The starting design was a helical minibinder of 70 residues, set against a PadR family transcriptional regulator from Oscillospiraceae mainly through its second and fourth helices.

Target sequence: MSIKGSFKKGSLDMLVLALLTSGDKYGYEISQAIGERGSSVLRLPEGSLYPTLYRLEKDGHISSYRKQVGERRMRIYYHLEATGAEKLTELIEEYNAVNEAIQKILSGLGE

Starting binder sequence: SPEELLKELSRKSASAALVFGIMRLRRAARSGKFESIARMVYEEFIKRGLKDEAKVFAGVVKRTARKIAQ

Computed backbone of the complex, before any changes:
């Protein structure tokens, strides 16, 4: 089941950059981690991840390289760059600010 | 929270340590403890042998300091 409604562009950027903090990954790993950790709520159309990776790389936030896996298989791995680490902190701060504002509104309902 | 997760991961990942350090620096910039936190985080990187991360972090410190002065 997929979510109807908007999955904000900034949210996918944040998730991709966050996943790369635990190490370099290839595209399928990133897609699978979002699906697993999103508890099926964040199941992404397969075509949405690679445009995001392209944009993050073009902006300098990540880089890519080919890595041989086994004897004849090559995979494209992604690496978090310094500007990507900075971007991630910005995105997390924005996320926390929105979440805090929402929590304040919701907690006021219980008064 | 994202911060607590990054703090835990920073013990095992150089990239996570860098992100967590930048988060601490940015918080310190807002609270007036910028210089002391910058020095502490940089020294933590050096102590852990994370020289590349220390260099990147120092660059972030310089850029952040310039923004504060403007």
């Amino acid at each position: 089941m997929s979510i109807k409604g908007s999955f904000k562009k900034g949210s996918l950027d944040m998730l991709v950059l966050a996943l790369l903090t635990s190490g370099d990954k290839y595209g399928y790993e990133i897609s699978q981690a979002i699906g697993e950790r999103g508890s099926s709520v964040l199941r992404l159309p397969e075509g949405s991840l690679y445009p995001t990776l392209y944009r993050l790389e073009k902006d300098g936030h990540i880089s890519s390289y080919r890595k041989q896996v086994g004897e004849r298989r090559m995979r494209i791995y992604y690496h978090l760059e310094a500007t990507g680490a900075e971007k991630l902190t910005e995105l997390i701060e924005e996320y926390n600010a929105v979440n805090e504002a929402i929590q304040k509104i919701l907690s006021g309902l219980g008064e | 929270s994202p911060e607590e997760l990054l703090k835990e991961l920073s013990r095992k990942s150089a990239s996570a340590a860098l992100v967590f350090g930048i988060m601490r620096l940015r918080r310190a910039a807002r609270s007036g403890k910028f210089e002391s936190i910058a020095r502490m985080v940089y020294e933590e990187f050096i102590k852990r042998g994370l020289k590349d991360e220390a260099k990147v972090f120092a660059g972030v410190v310089k850029r952040t300091a310039r923004k504060i002065a403007q």

All structures were predicted, and every change in binding reflects a model's assessment of the interface, not a measurement.

From the binder's second helix, Leu18, Val19, Ile22 and Met23 lay along a target helix between Ala85 and Ile92. From the fourth, Val56 and Val60 met target Ala82 and Glu86. Binder Arg26 and Arg30 formed salt bridges with target Glu93, as binder Arg63 did with target Glu86. Binder Leu6, Ser13 and Ser15 gathered around target Thr21, while binder Pro2 rested on target Ile92 and Tyr95. Each variant was made from, and compared with, the best design so far, called the reference.

The first variant, Ser13→Lys, ranked better than the starting design. In the loop before the binder's second helix, serine had hydrogen-bonded to the backbone of target Thr21; lysine bonded instead to that of target Ser22. Binder Ser15 moved from target Thr21 to Leu80, and binder Leu18 and Val19 gained contacts as the first helix lost some, so the benefit may have come partly from a reseated second helix. Lys13 was carried forward.

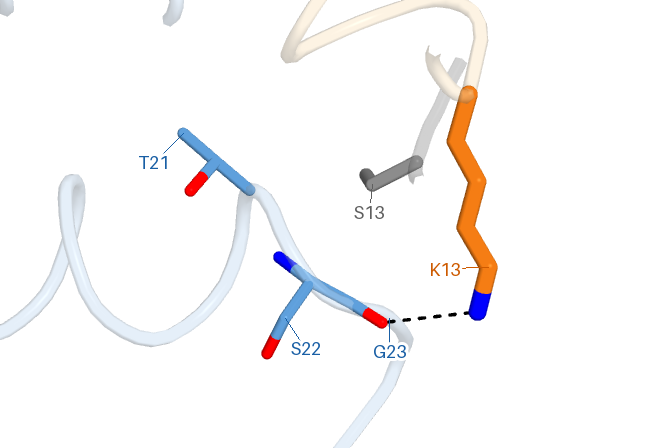
Ser13→Lys beside target Thr21, Ser22 and Gly23, with the old side chain in gray, the new in orange and target residues in blue. In every panel, a dashed line is a polar contact in that particular model; only those that persist from model to model count as bonds in the text.

With Ser15→Met and Val60→Asn, the binder was far less likely to bind, by the model. Ser15 had rested against target Leu80 and Val60 against target Glu86, but the variant could not be placed reliably. Crowding by methionine or the loss of valine's nonpolar surface could have been responsible. Neither replacement was kept.

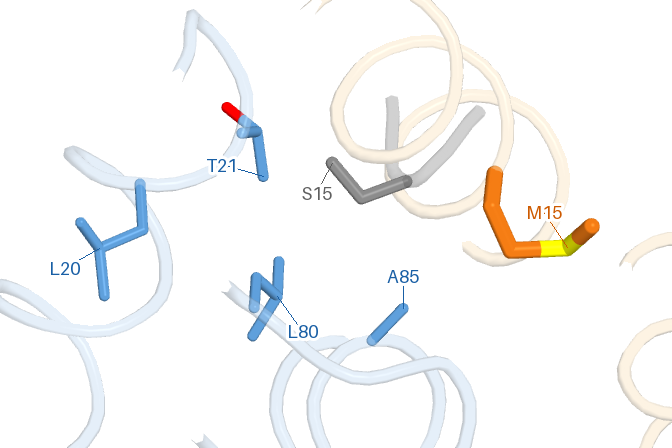
Ser15→Met, overlaid on the reference pose, near target Leu20, Thr21, Leu80 and Ala85.

The pair Leu18→Phe and Arg63→Lys ranked far worse and was discarded. Leucine had covered target Ala82 and Ala85, and arginine had paired with target Glu86. No dependable arrangement emerged for the variant. An aromatic ring may have been too bulky against the alanines, or lysine may have reproduced arginine's charge without its reach.

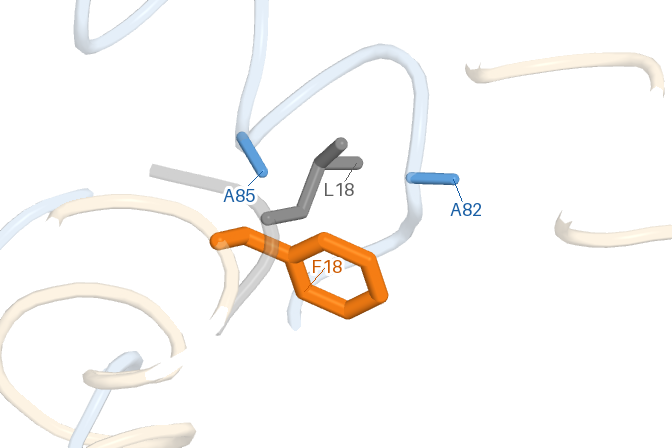
Leu18→Phe, superimposed on the reference pose, opposite target Ala82 and Ala85.

Ala14→Pro was predicted to be beneficial and entered the reference. Neither residue made a persistent contact with the target, so the contacts did not explain the gain. The position lay at the start of the binder's second helix, where proline is often well tolerated, and its rigid ring may have steadied the neighboring loop.

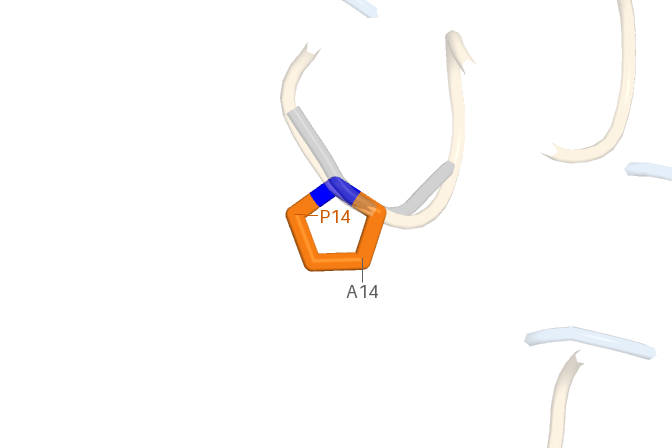
Ala14→Pro in the binder, with no target residue near enough to be drawn.

A variant combining Lys33→Glu, in the third helix, with Leu50→Asp, in a loop, was predicted to bind more tightly. Both positions lacked lasting target contacts before and after. The replacements made the binder more negative and may have acted indirectly through its fold, but their contributions could not be separated. Both were retained.

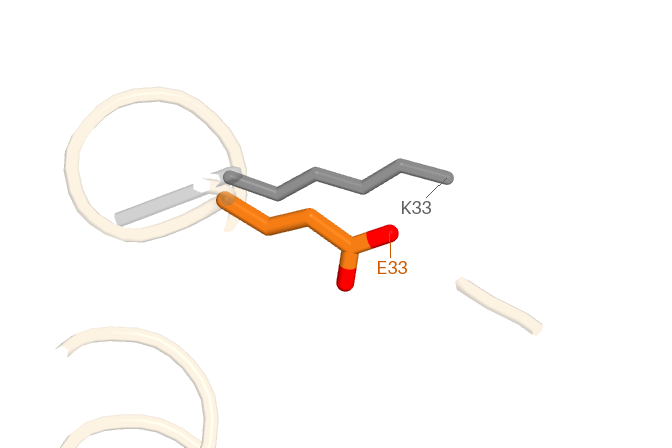
Lys33→Glu in the binder, with no target residue within drawing range.

Pro2→Val, at the start of the first helix, ranked worse, and proline stayed. By this stage the proline had no regular contact with the target, and valine made none. Binder Lys13 exchanged its packing against target Ser22 and Gly23 for a hydrogen bond to the Ser22 backbone, an indirect change that offered no clear explanation.

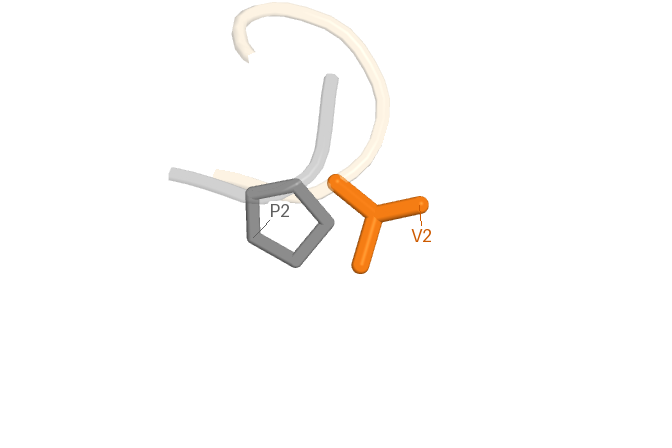
Pro2→Val, too far from the target for any of its residues to appear.

Together, Val19→Ile and Met23→Lys were predicted to be strongly deleterious. Valine had fitted against target Ala85, Leu88 and Thr89; the larger isoleucine lost Leu88 and touched target Thr21. Methionine had covered target Thr89 and Ile92, whereas lysine found no stable partner, plausibly because its charge suited that largely nonpolar patch poorly. Binder Lys13 also lost its packing. Either replacement could have contributed, and the reference stood.

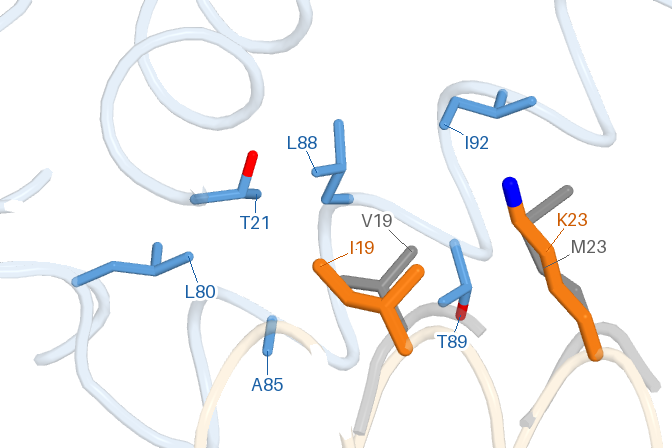
Val19→Ile and Met23→Lys facing target Thr21, Ala85, Leu88, Thr89 and Ile92.

Val19→Thr alone was predicted to bind far more weakly and was not adopted. Threonine, close to valine in shape, kept the packing against target Leu88 and Thr89, but met target Ala85 through a backbone hydrogen bond. That bond probably did not repay the cost of taking a hydroxyl out of water and putting it where a methyl group had been.

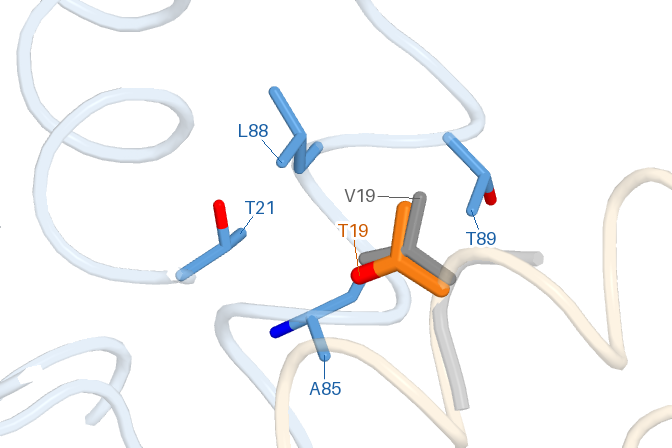
Val19→Thr among target Thr21, Ala85, Leu88 and Thr89.

In the fourth helix, Val56→Ile ranked far worse. Valine had touched target Ala82, Thr83 and Glu86 in the reference; isoleucine lost Thr83, and binder Lys13 lost target Gly23. So large a penalty for an extra methylene suggested a close fit with little room to spare. Valine remained.

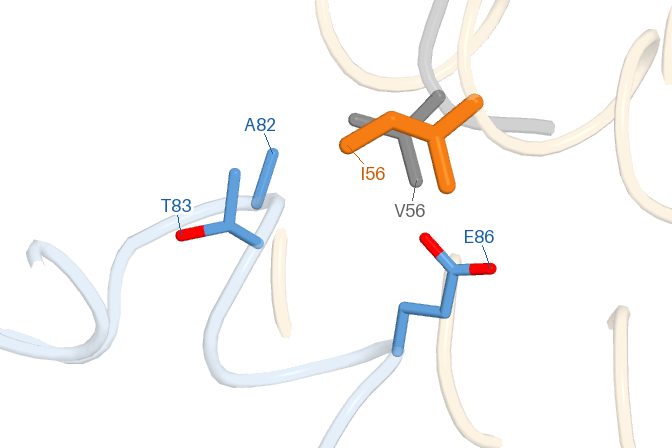
Val56→Ile against target Ala82, Thr83 and Glu86.

The charge reversal Arg26→Glu made binding far less likely, by the model, and was dropped. From the second helix, arginine had hydrogen-bonded to target Thr89 and formed a salt bridge with target Glu93. Glutamate instead put a negative charge beside that carboxylate, where repulsion was likely. Binder Lys13 and Met23 lost contacts as well.

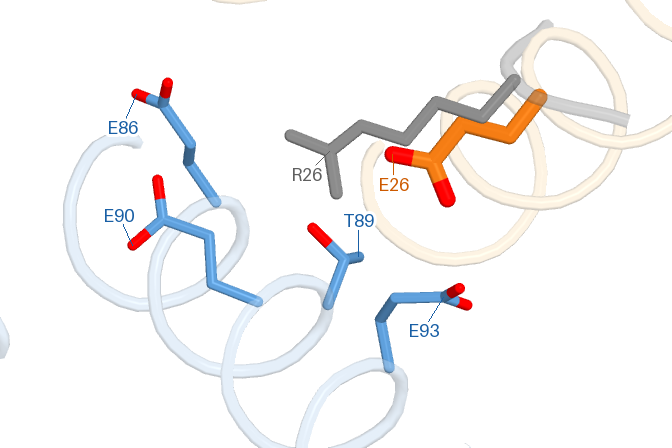
Arg26→Glu near target Glu86, Thr89, Glu90 and Glu93.

Ser15→Ala was predicted to be about neutral. Alanine lay against target Leu80 just as serine had, which suggested that the hydroxyl contributed little in this setting and that either small residue would serve. The reference kept its serine.

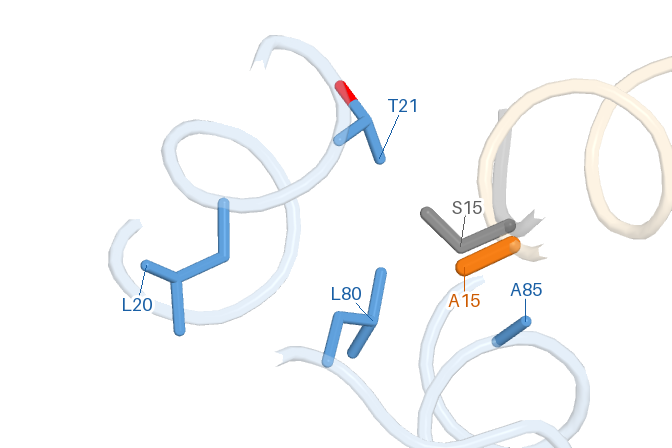
Ser15→Ala beside target Leu20, Thr21, Leu80 and Ala85.

The fourth-helix replacements Asp52→Lys and Arg63→Met together ranked far worse. Aspartate had only grazed target Ala82, and lysine only brushed target Ser22 and Gly23. Methionine lay against target Thr83 and Glu86 but could not preserve the salt bridge to the latter. The binder shifted, gaining some contacts along its second helix while Lys13 and Ser15 lost their earlier packing. Loss of the charge pair was a plausible cause, though not an isolated one, and both replacements were set aside.

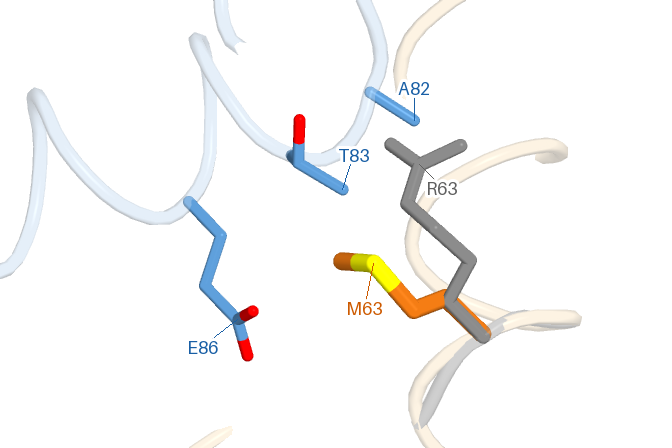
Arg63→Met near target Ala82, Thr83 and Glu86, with the reference binder overlaid on the new pose.

Lys13→Trp with Glu53→Phe was predicted to bind more weakly, leaving the reference unchanged. Tryptophan kept the loop's contact with target Ser22 but lost Gly23, while phenylalanine in the fourth helix touched target Ala82 as glutamate had. The aromatic rings thus found no new partners and may have been left largely exposed.

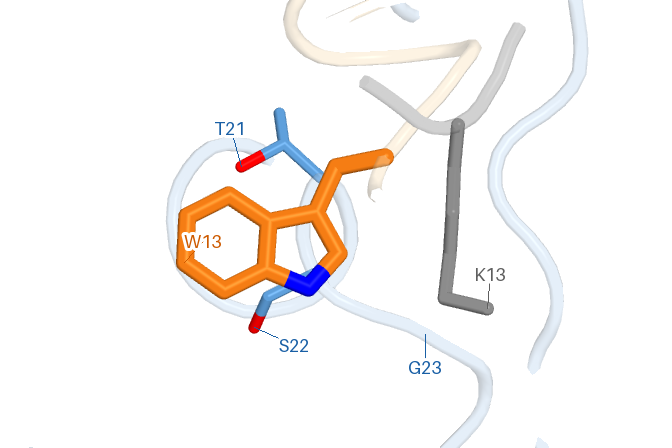
Lys13→Trp alongside target Thr21, Ser22 and Gly23.

Ile22→Ser, midway along the binder's second helix, was predicted to be strongly deleterious and was not kept. Isoleucine had lain across target Glu86 and Thr89, and without it the binder's placement became uncertain. A small polar side chain probably could not fill that space, and may also have supported the helix less well.

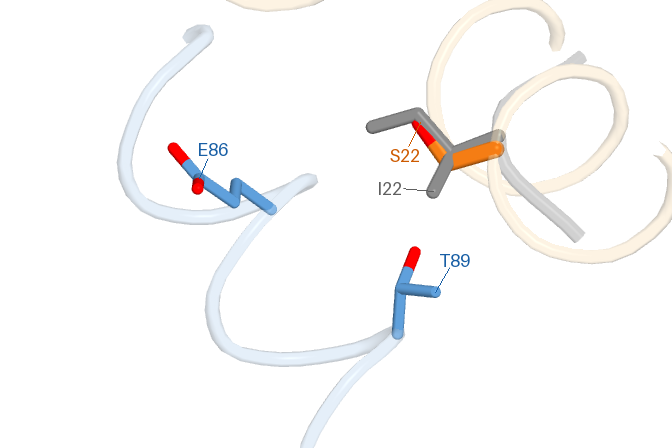
Binder Ile22→Ser opposite target Glu86 and Thr89.

The variant carrying Lys13→Asn and Ala16→Lys was more likely to bind, by the model, and became the reference. Asparagine traded packing against target Ser22 and Gly23 for a hydrogen bond to the backbone of target Thr21. Where alanine had scarcely reached Thr21, binder Lys16 lay against it and hydrogen-bonded to target Ser22. Binder Ser15 returned from target Leu80 to Thr21, and binder Glu53 left target Ala82. A firmer hold on this polar edge may explain the gain, although neither replacement was tested alone.

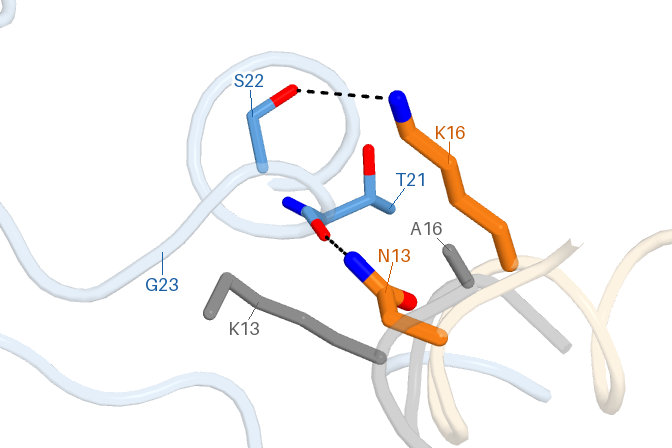
Lys13→Asn and Ala16→Lys around target Thr21, Ser22 and Gly23.

Arg26→Asp ranked far worse than that reference, and arginine stayed. It had bonded to target Thr89 and Glu93, whereas the aspartate variant had no trustworthy placement. As with glutamate, the likely explanation was the loss of a long, positive side chain and the arrival of a negative one opposite an acidic surface.

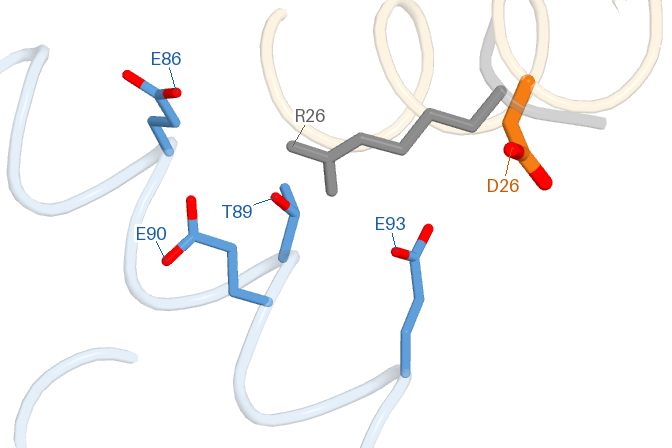
Arg26→Asp, laid over the reference pose, near target Glu86, Thr89, Glu90 and Glu93.

The best design overall carried Ser13→Asn, Ala14→Pro, Ala16→Lys, Lys33→Glu and Leu50→Asp. It ranked far better than the starting design, and its interface was predicted with confidence.

Final binder sequence: SPEELLKELSRKNPSKALVFGIMRLRRAARSGEFESIARMVYEEFIKRGDKDEAKVFAGVVKRTARKIAQ

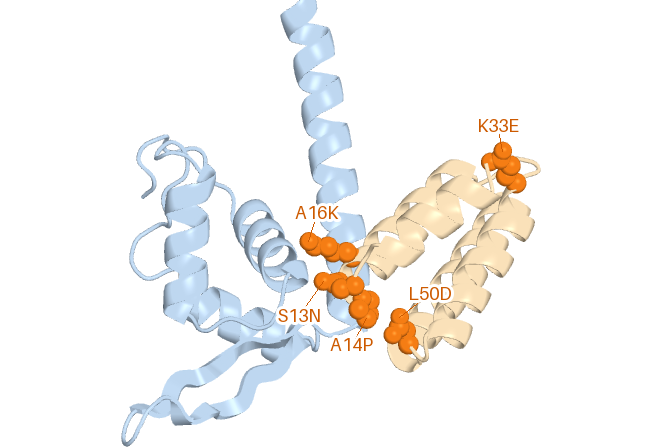
The final complex, with the target in pale blue, the binder in pale orange and side chains that differ from the start as orange spheres.

The predictions favored a closely fitted nonpolar face against the target helix from Ala82 to Ile92, supplied by binder Leu18, Val19, Ile22, Met23, Val56 and Val60. Single replacements gave the clearest warnings: against a polar group at binder position 19, a small polar residue at 22 and extra bulk at 56. Beside this face, the model favored binder Arg26 opposite target Glu93 and strongly disfavored acidic residues in its place. Binder Arg63 opposite target Glu86 also appeared worth keeping, though it was changed only in pairs, as were Leu18, Met23 and Val60.

At target Thr21 and Ser22, the preferred combination was hydrogen-bonding side chains at binder positions 13 and 16, with proline at 14 and a small residue at 15. Variants that introduced aromatic rings all ranked lower. The predicted gains came at this polar edge and away from the interface, with the nonpolar face and its flanking arginines preserved.